# A nanobody against the strand and helix of a pentapeptide repeat protein

An exposed strand next to a short helix posed a mixed chemical problem. The strand offered backbone groups that needed hydrogen-bond partners in the right geometry, the helix offered leucine and phenylalanine side chains, and charged residues lay around both. This site sat near the C-terminal end of the sequence used here, from a pentapeptide repeat-containing protein of Tenacibaculum lutimaris, and the binder was a nanobody (VHH).

Target sequence: YTFVANFEDFVIFKDCTFEQKAMFKYSDFEKNTDFSGSKFKGDSTFKYAKFNRGISFKNTLFEEPSTFKYANFKRYVSFENSVFNESAIFKYTDFKDGVSFRNVKFEEDLNIKYTKVSGEFDITGMEVAFDIDSKYTKINGKSFNKHLLKK

Starting nanobody: QVQLVESGGGSVQAGGSLRLSCVASGDTSRIKIMGWFRQAPGKEREGVAALLLFIDSTYYADSVKGRFTVSLDNAKNTVYLQMNSLKPEDTALYYCAAAKRVIVLEGGRLSYDYWGQGTQVTVSA

Structure prediction before any mutation:
């Protein structure tokens, strides 16, 4: 499914299966959005998407490559307990009010290059099978390495 | 399955140097972290130094910065800990550890899957 639209009301794709590509490129979500429990079986893109309110990707499975490049999250977003079977790209993504990757499994590379996070950045229990590209990542003004290596 | 074997421990006077080696064998592909830990009698095990290959970085505990250097010889699957200007408080059992996955624990600590048996370092005054 391909969605390039302005969503003026609540968007609920809870426990959905996207059998093919999920194309939300340039989409504007004005209200709370819920993708929790969903399965993305094809490539998925939220490139340039704008989320003006809270969004949940809790307990979500991304079976193919996924990208949030240039996405803007104005409110809190959770990926808690989600699995990314292929590459996950958050390059140039702006999290303006925190993000949770708590207990997320990245089974390939994680790209957070140029990612900006203001507020919470919860990576407790996060797993990455390969590499993290965290060059120029800013977490409340600090590098990813400083955030990762705190006591 | 990875096996880690440390060597190079021994006794040395304060101000001396030692080089520890850790040889990794088995399925050593995709190792993301190689670390050195130490434990003195009656104390908790503490991290000393690490190669964080998943972000191309190194870590040193404050107590050893400028004195210890961690390095890797990929051809030999061997990690070294060069320990200079040794002090009596460096006396401990030193362990090599490794991980194939990056797992972030509470407090920002990293999980290690494989551990060596340790090599004793004793520094006399």
């Amino acid at each position: 499914y391909t969605f390039v639209a302005n969503f003026e009301d609540f968007v609920i794709f809870k426990d959905c299966t996207f059998e093919q590509k999920a194309m939300f490129k340039y989409s504007d979500f004005e209200k709370n959005t819920d993708f929790s429990g969903s399965k993305f079986k094809g490539d998925s893109t939220f490139k340039y998407a704008k989320f003006n309110r809270g969004i949940s990707f809790k307990n979500t499975l991304f079976e193919e490559p996924s990208t949030f490049k240039y996405a803007n999250f104005k409110r809190y977003v959770s990926f808690e307990n989600s699995v990314f079977n292929e590459s996950a790209i958050f390059k140039y993504t702006d999290f303006k009010d925190g993000v949770s990757f708590r207990n997320v499994k990245f089974e390939e590379d994680l790209n957070i290059k140029y990612t900006k996070v203001s507020g919470e950045f919860d990576i407790t229990g996060m797993e990455v099978a390969f590499d993290i590209d965290s060059k120029y990542t800013k977490i409340n003004g600090k590098s990813f390495n400083k955030h990762l290596l705190k006591k | 399955q990875v096996q880690l074997v440390e060597s190079g421990g021994g006794s040395v006077q304060a101000g001396g140097s030692l080089r520890l080696s850790c040889v990794a064998s088995g399925d050593t592909s995709r190792i993301k972290i190689m670390g050195w830990f130490r434990q003195a009698p009656g104390k908790e095990r503490e991290g000393v130094a690490a190669l964080l290959l998943f972000i191309d970085s190194t870590y040193y505990a404050d107590s050893v910065k400028g004195r210890f250097t961690v390095s890797l010889d990929n051809a030999k699957n061997t990690v070294y800990l060069q320990m200079n200007s040794l002090k009596p408080e460096d006396t401990a059992l030193y362990y090599c550890a490794a991980a194939k996955r990056v797992i972030v624990l509470e407090g920002g600590r990293l999980s290690y899957d494989y551990w060596g048996q340790g090599t004793q370092v004793t520094v006399s005054a």

All structures and outcomes here were computed by a predictive model, and none was confirmed by experiment. Residues were numbered sequentially along each chain, without an antibody numbering scheme. Each mutant was made from the best design up to that point, called the template, and compared with it.

In the starting model, the binder's CDR3 ran along the target strand from G125 to V128. CDR2 lay against target I132 and the helix residues F144, L148 and L149, while CDR1 met the target loop at F130 and D131.

## CDR3 along the strand and beside the helix

The binder mutation E106P was predicted to be deleterious. The glutamate had rested against target T124, and with proline in its place the nanobody could not be positioned reliably. Proline removes a charge and restricts the backbone, and either change might have unsettled the starting loop, but there were no trustworthy new contacts to distinguish them.

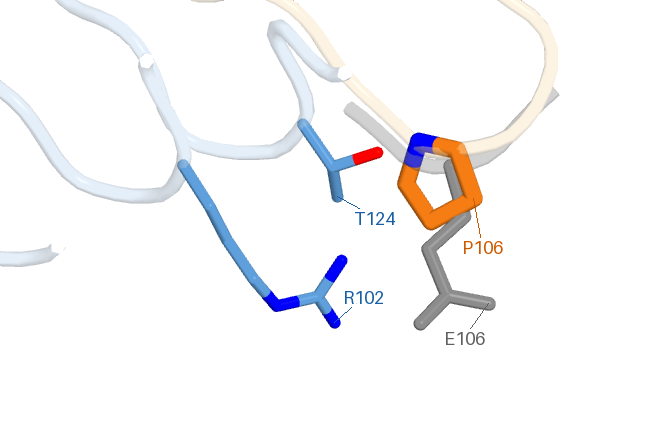
Binder E106P beside target R102 and T124, with the old side chain in gray, the new one in orange and the target's residues in blue. The close-ups each come from a single predicted structure, whose polar contacts are dashed; only those that persist from model to model count as bonds in the text.

L110R ranked worse than the template. Binder L110 had only grazed target L148, and the arginine mutant gave no dependable model of the complex. A charged group was plausibly a poor neighbor for that nonpolar part of the helix, although this was an inference from the starting structure alone.

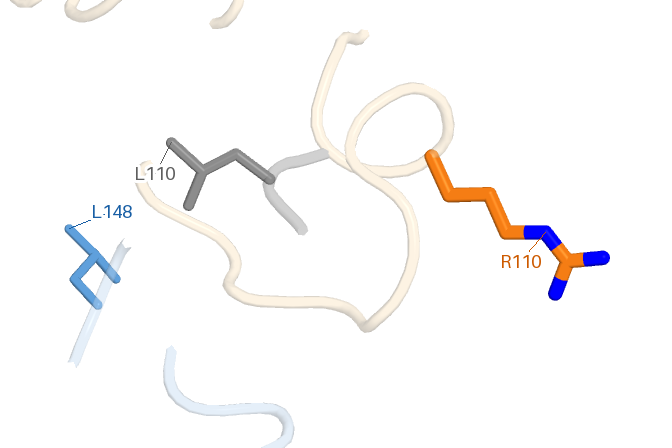
Binder L110R near target L148, with the mutant laid onto the template's pose.

V104S brought a predicted loss. Binder V104 had hydrogen-bonded through its backbone to the backbone of target G125 and M126, with its side chain against target I123. The serine mutant's placement was uncertain. Serine can make the same backbone bonds in principle, so the likelier cost was the removal of nonpolar surface that had covered I123 and perhaps sheltered those bonds from water.

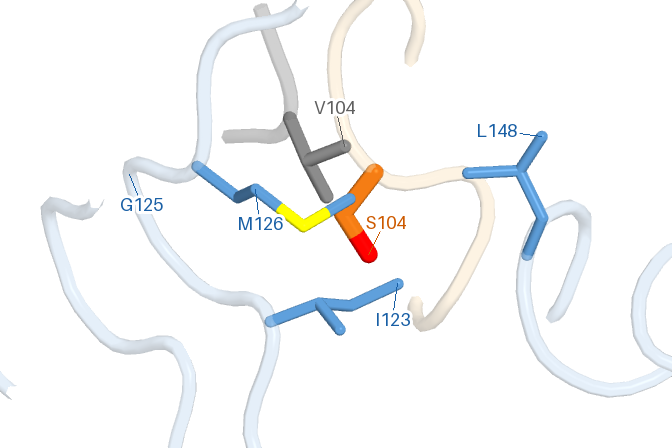
Binder V104S superposed on the template's pose, with target I123, G125, M126 and L148.

The calculation disfavored G107D. The binder's glycine had made only glancing contact with target K151, and although an aspartate near a lysine might have formed a salt bridge, no convincing arrangement of the two proteins emerged. The loop may have needed glycine's small size or backbone freedom, but the contacts did not explain the result.

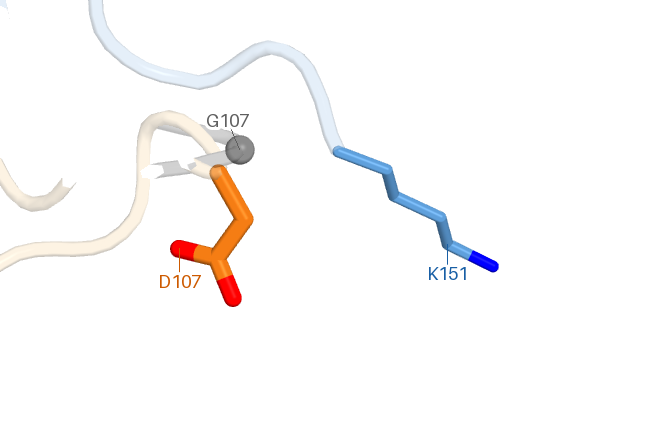
Binder G107D near target K151, overlaid on the template's pose.

The double mutant R101Y and V104Q ranked worse. Binder R101 had formed salt bridges with target E107 and E127 and leaned on A129, while binder V104 had paired with the strand beside target I123. The mutant's contacts were too uncertain to read. Tyrosine could not supply the positive charge, and glutamine brought a longer, polar side chain to a nonpolar contact, so either mutation could have been responsible.

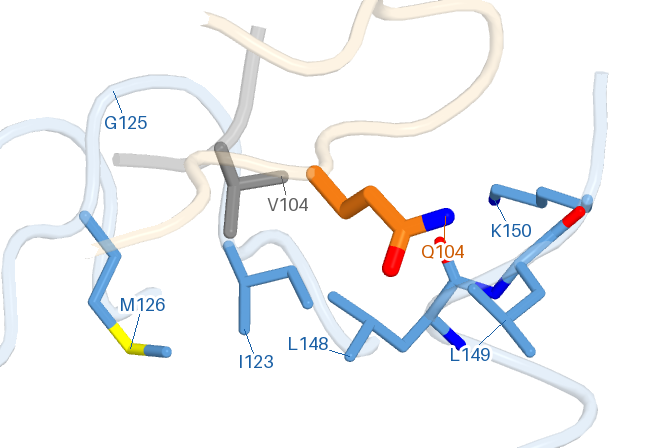
Binder V104Q laid onto the template's pose, with target I123, G125, M126, L148, L149 and K150.

## CDR1 and CDR2 at the target loop and helix

K32M together with L52N weakened the modelled interaction. In CDR1, binder K32 had lain against target F130 and formed a salt bridge with D131. In CDR2, binder L52 had met target L149. The mutant had no well-defined position on the target. Methionine gave up the charge and asparagine made a hydrophobic contact polar, and the costs of the two could not be separated.

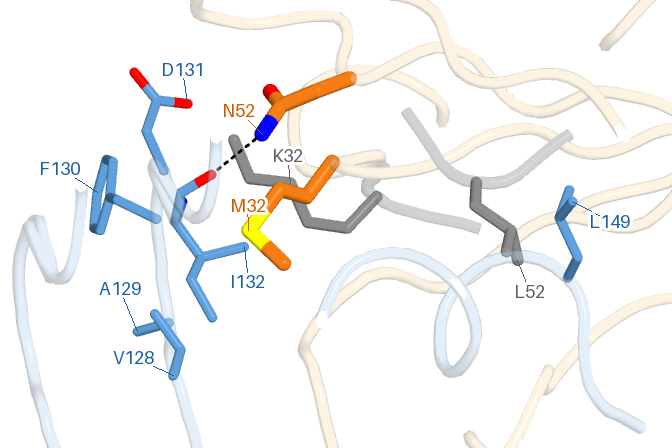
Binder K32M and L52N with target V128, A129, F130, D131, I132 and L149.

## The nonpolar side chains of CDR3

V104H was disfavored by the calculation. The valine's fit against target I123 and its pairing with G125 and M126 gave way to a complex that could not be modelled with confidence. Histidine is larger and more polar than valine. Taken with the serine and glutamine mutants, this suggested that the position preferred a compact nonpolar side chain, perhaps also one with valine's tendency to adopt strand geometry.

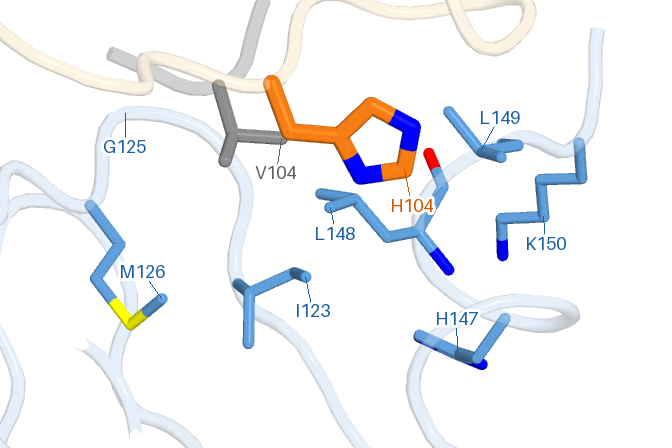
Binder V104H overlaid on the template's pose, among target I123, G125, M126 and H147 to K150.

V102L with L110F produced a large predicted gain, and this mutant became the template. Binder L102 kept the valine's backbone hydrogen bonding to target V128, and its longer side chain now packed against V128 and I132. Binder F110 settled against target L148, which the leucine had only brushed. Both mutations appeared to bury more nonpolar surface, and neither was tested alone, so the credit belonged to the pair.

Contacts shifted elsewhere too. Binder K32 traded its packing on target F130 and its salt bridge with D131 for hydrogen bonds to the backbone of A129 and F130. Binder R101 added packing against target E127, and binder F54 lost its backbone hydrogen bond with target I132.

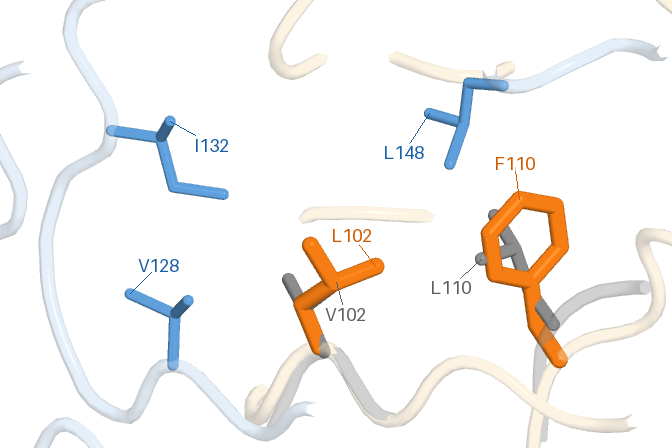
Binder V102L and L110F with target V128, I132 and L148.

## The helix between CDR2 and the CDR3 tip

S57D, in CDR2, was predicted to be beneficial and was carried forward. The binder's serine had scarcely reached target L149, whereas the aspartate packed against it and hydrogen-bonded to target N145. Binder I55 also regained the contact with target F144 seen in the starting model. A carboxylate is a good hydrogen-bond acceptor, and this one probably helped to seat CDR2 on the helix.

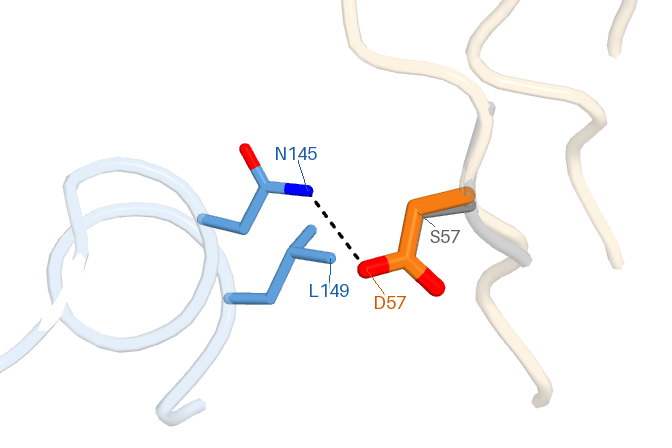
Binder S57D with target N145 and L149.

E106P, made this time on the updated template, was predicted to be neutral and was not kept. The binder's proline lay against target T124, as the glutamate had. The same mutation had been deleterious in the starting design, so its effect depended on the background. Possibly the contacts added since then held the nanobody in place well enough to tolerate it.

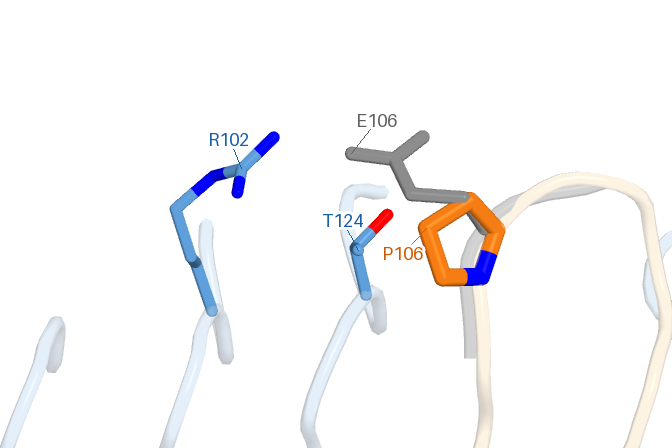
Binder E106P with target R102 and T124.

With G108L the modelled interaction got stronger, and the leucine joined the template. Binder G108 had been just within reach of target L148. The new side chain contacted target I123, H147, L148 and K150, bridging the residue before the strand and the end of the helix. It seemed to fill a largely nonpolar recess that glycine had left empty. Binder F110 lost its packing on target L148 at the same time, which suggested that L108 had taken over that surface.

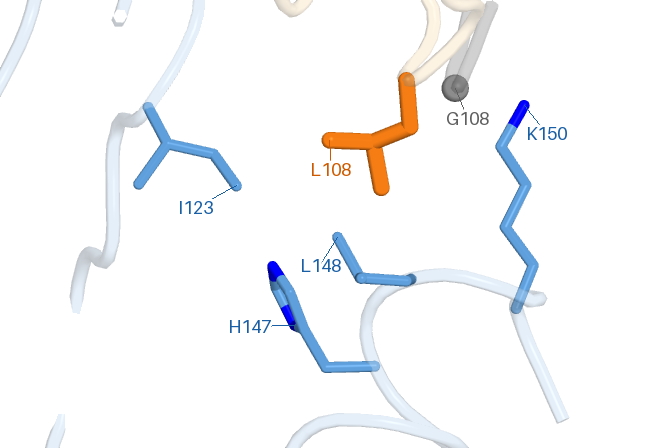
Binder G108L with target I123, H147, L148 and K150.

## CDR3 where strand and helix meet

V104M combined with L108F ranked far worse. Binder M104 retained the backbone pairing and the contact with target I123, and added packing on M126. Binder F108 still touched target L148 and K150 but no longer met I123 or H147. A salt bridge also appeared between binder D57 and target K151. Since both mutated positions had bordered target I123, two larger side chains may have competed for limited room, though neither mutation was isolated. The added contacts evidently did not compensate.

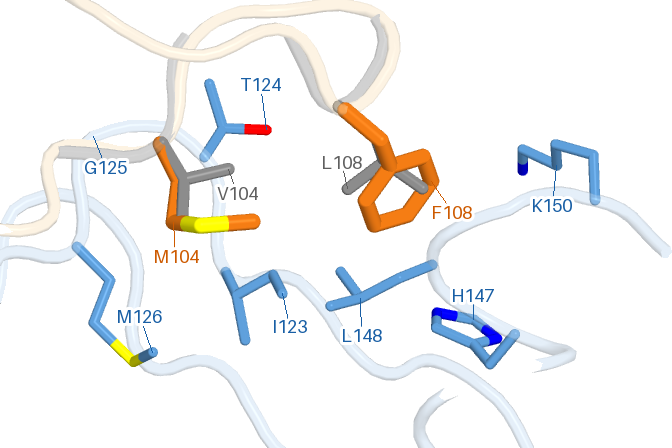
Binder V104M and L108F with target I123 to M126, H147, L148 and K150.

I103N and L108K together gave a large predicted loss. Binder N103 lay against target E127, as the isoleucine had. Binder K108 kept contact with target H147, L148 and K150 and hydrogen-bonded to the H147 backbone, but it lost I123, while binder F110 returned to target L148. Both replacements for L108 had thus given up I123, hinting that the bridge to it mattered. However, each came with a second mutation, and here the loss of a strand-favoring isoleucine could also have contributed.

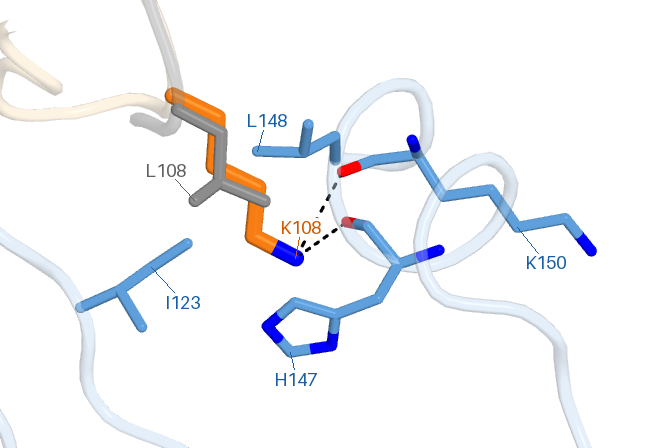
Binder L108K with target I123, H147, L148 and K150.

## The CDR2 face of the helix

L52H was predicted to be strongly deleterious. Binder L52 had been in contact with target L149, and the histidine mutant could not be placed with any certainty. This single mutation isolated a position previously changed only alongside K32M. Both results were consistent with a leucine-to-leucine contact that tolerated polar replacements poorly, although the shape of the histidine ring might have mattered as well.

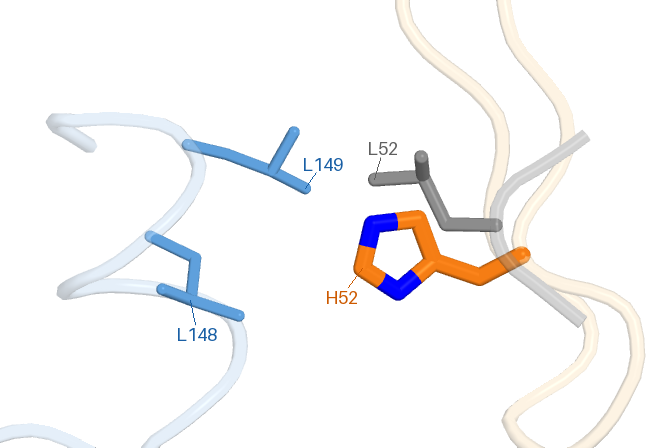
Binder L52H superposed on the template's pose, beside target L148 and L149.

The calculation heavily disfavored D57E with I103P. In the template, binder D57 had engaged target N145 and L149, and binder I103 had rested on target E127. The mutant yielded no reliable geometry for comparison. Glutamate kept the charge but could have overshot N145, while proline could have distorted CDR3 between L102 and V104, the binder residues paired with the target strand. Either explanation remained possible.

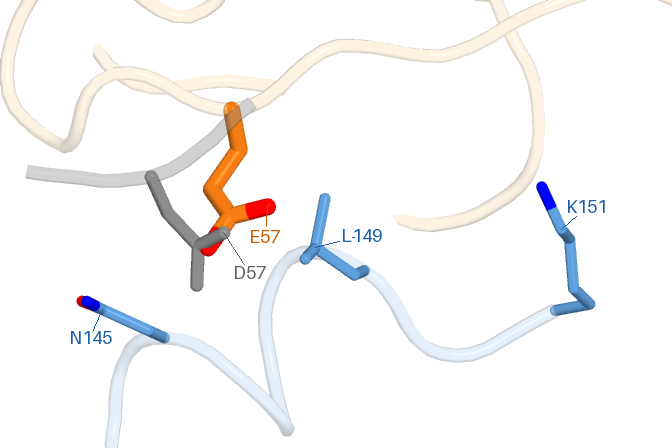
Binder D57E with target N145, L149 and K151.

D57G paired with G107L made the modelled interaction much weaker. Glycine removed the binder side chain that had reached target N145 and L149. Leucine replaced binder G107, whose backbone by this stage hydrogen-bonded to target K150. The mutant's orientation was left in doubt. The result agreed with the earlier S57D and G107D outcomes, but did not show how much each position contributed.

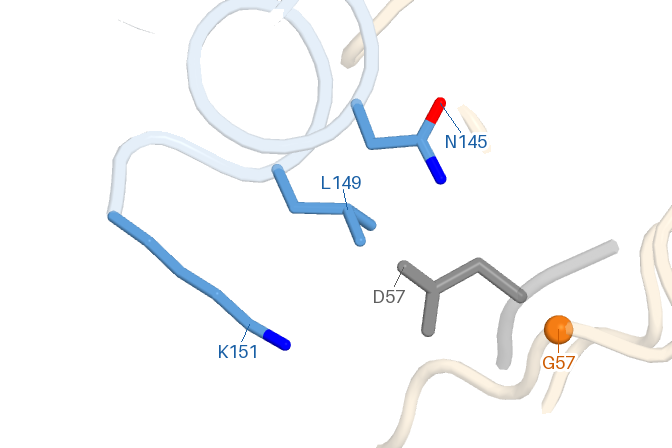
Binder D57G laid onto the template's pose, with target N145, L149 and K151.

T58S ranked about the same as the template, which kept its threonine. Both side chains on the binder made only marginal contact with target L149, so the missing methyl group presumably had little role at the interface.

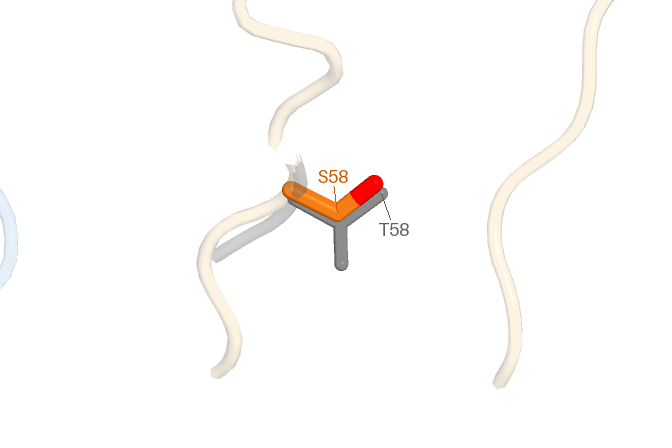
Binder T58S, with no target residue close enough to be drawn.

## The whole interface

The best design was the template established by G108L. It carried S57D, V102L, G108L and L110F, ranked far better than the starting nanobody, and had a confidently predicted interface.

Final nanobody: QVQLVESGGGSVQAGGSLRLSCVASGDTSRIKIMGWFRQAPGKEREGVAALLLFIDDTYYADSVKGRFTVSLDNAKNTVYLQMNSLKPEDTALYYCAAAKRLIVLEGLRFSYDYWGQGTQVTVSA

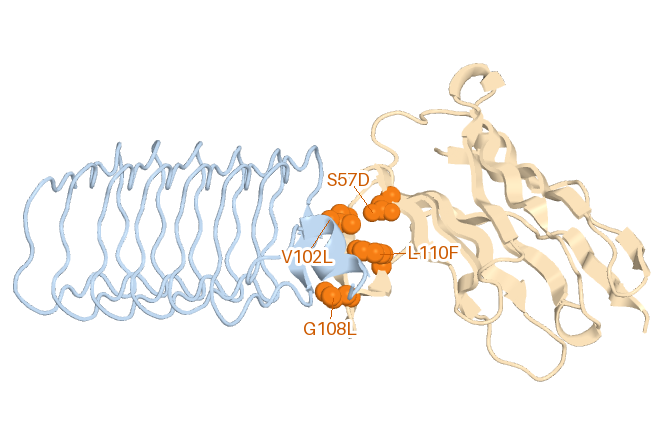
The whole final complex, with the target in pale blue, the binder in pale orange and the side chains that differed from the start as orange spheres.

The predictions favored a binder that paired its backbone with the target strand and covered the neighboring nonpolar surface with well-fitted aliphatic side chains. In CDR3, that meant a compact valine at 104 beside target I123, G125 and M126, and a leucine at 108 spanning I123 and the helix. Leucine at 102, against target V128 and I132, was favored jointly with phenylalanine at 110, although only the leucine kept its packing in the final model. In CDR2, the preferred residues were leucine at 52 against target L149 and a short hydrogen-bond acceptor, aspartate, at 57 beside target N145.

Other contacts in the favored design were never tested individually. Binder F54 and I55 gave the helix hydrophobic cover, binder R30 and K32 met target F130, and binder I103 lay on target E127. Binder R101 supplied a positive charge for target E107 and E127. Binder E106 ended in a salt bridge with target R102, though proline had been neutral there on an intermediate template.

The calculations argued against polar replacements at binder positions 52 and 104, arginine at 110 and aspartate in place of glycine at 107. With less certainty, because the evidence came from double mutants, they also disfavored removing the charge at 32 or 101, changing the aspartate at 57, putting asparagine or proline at 103, enlarging 104 or 107, and placing an aromatic or charged side chain at 108.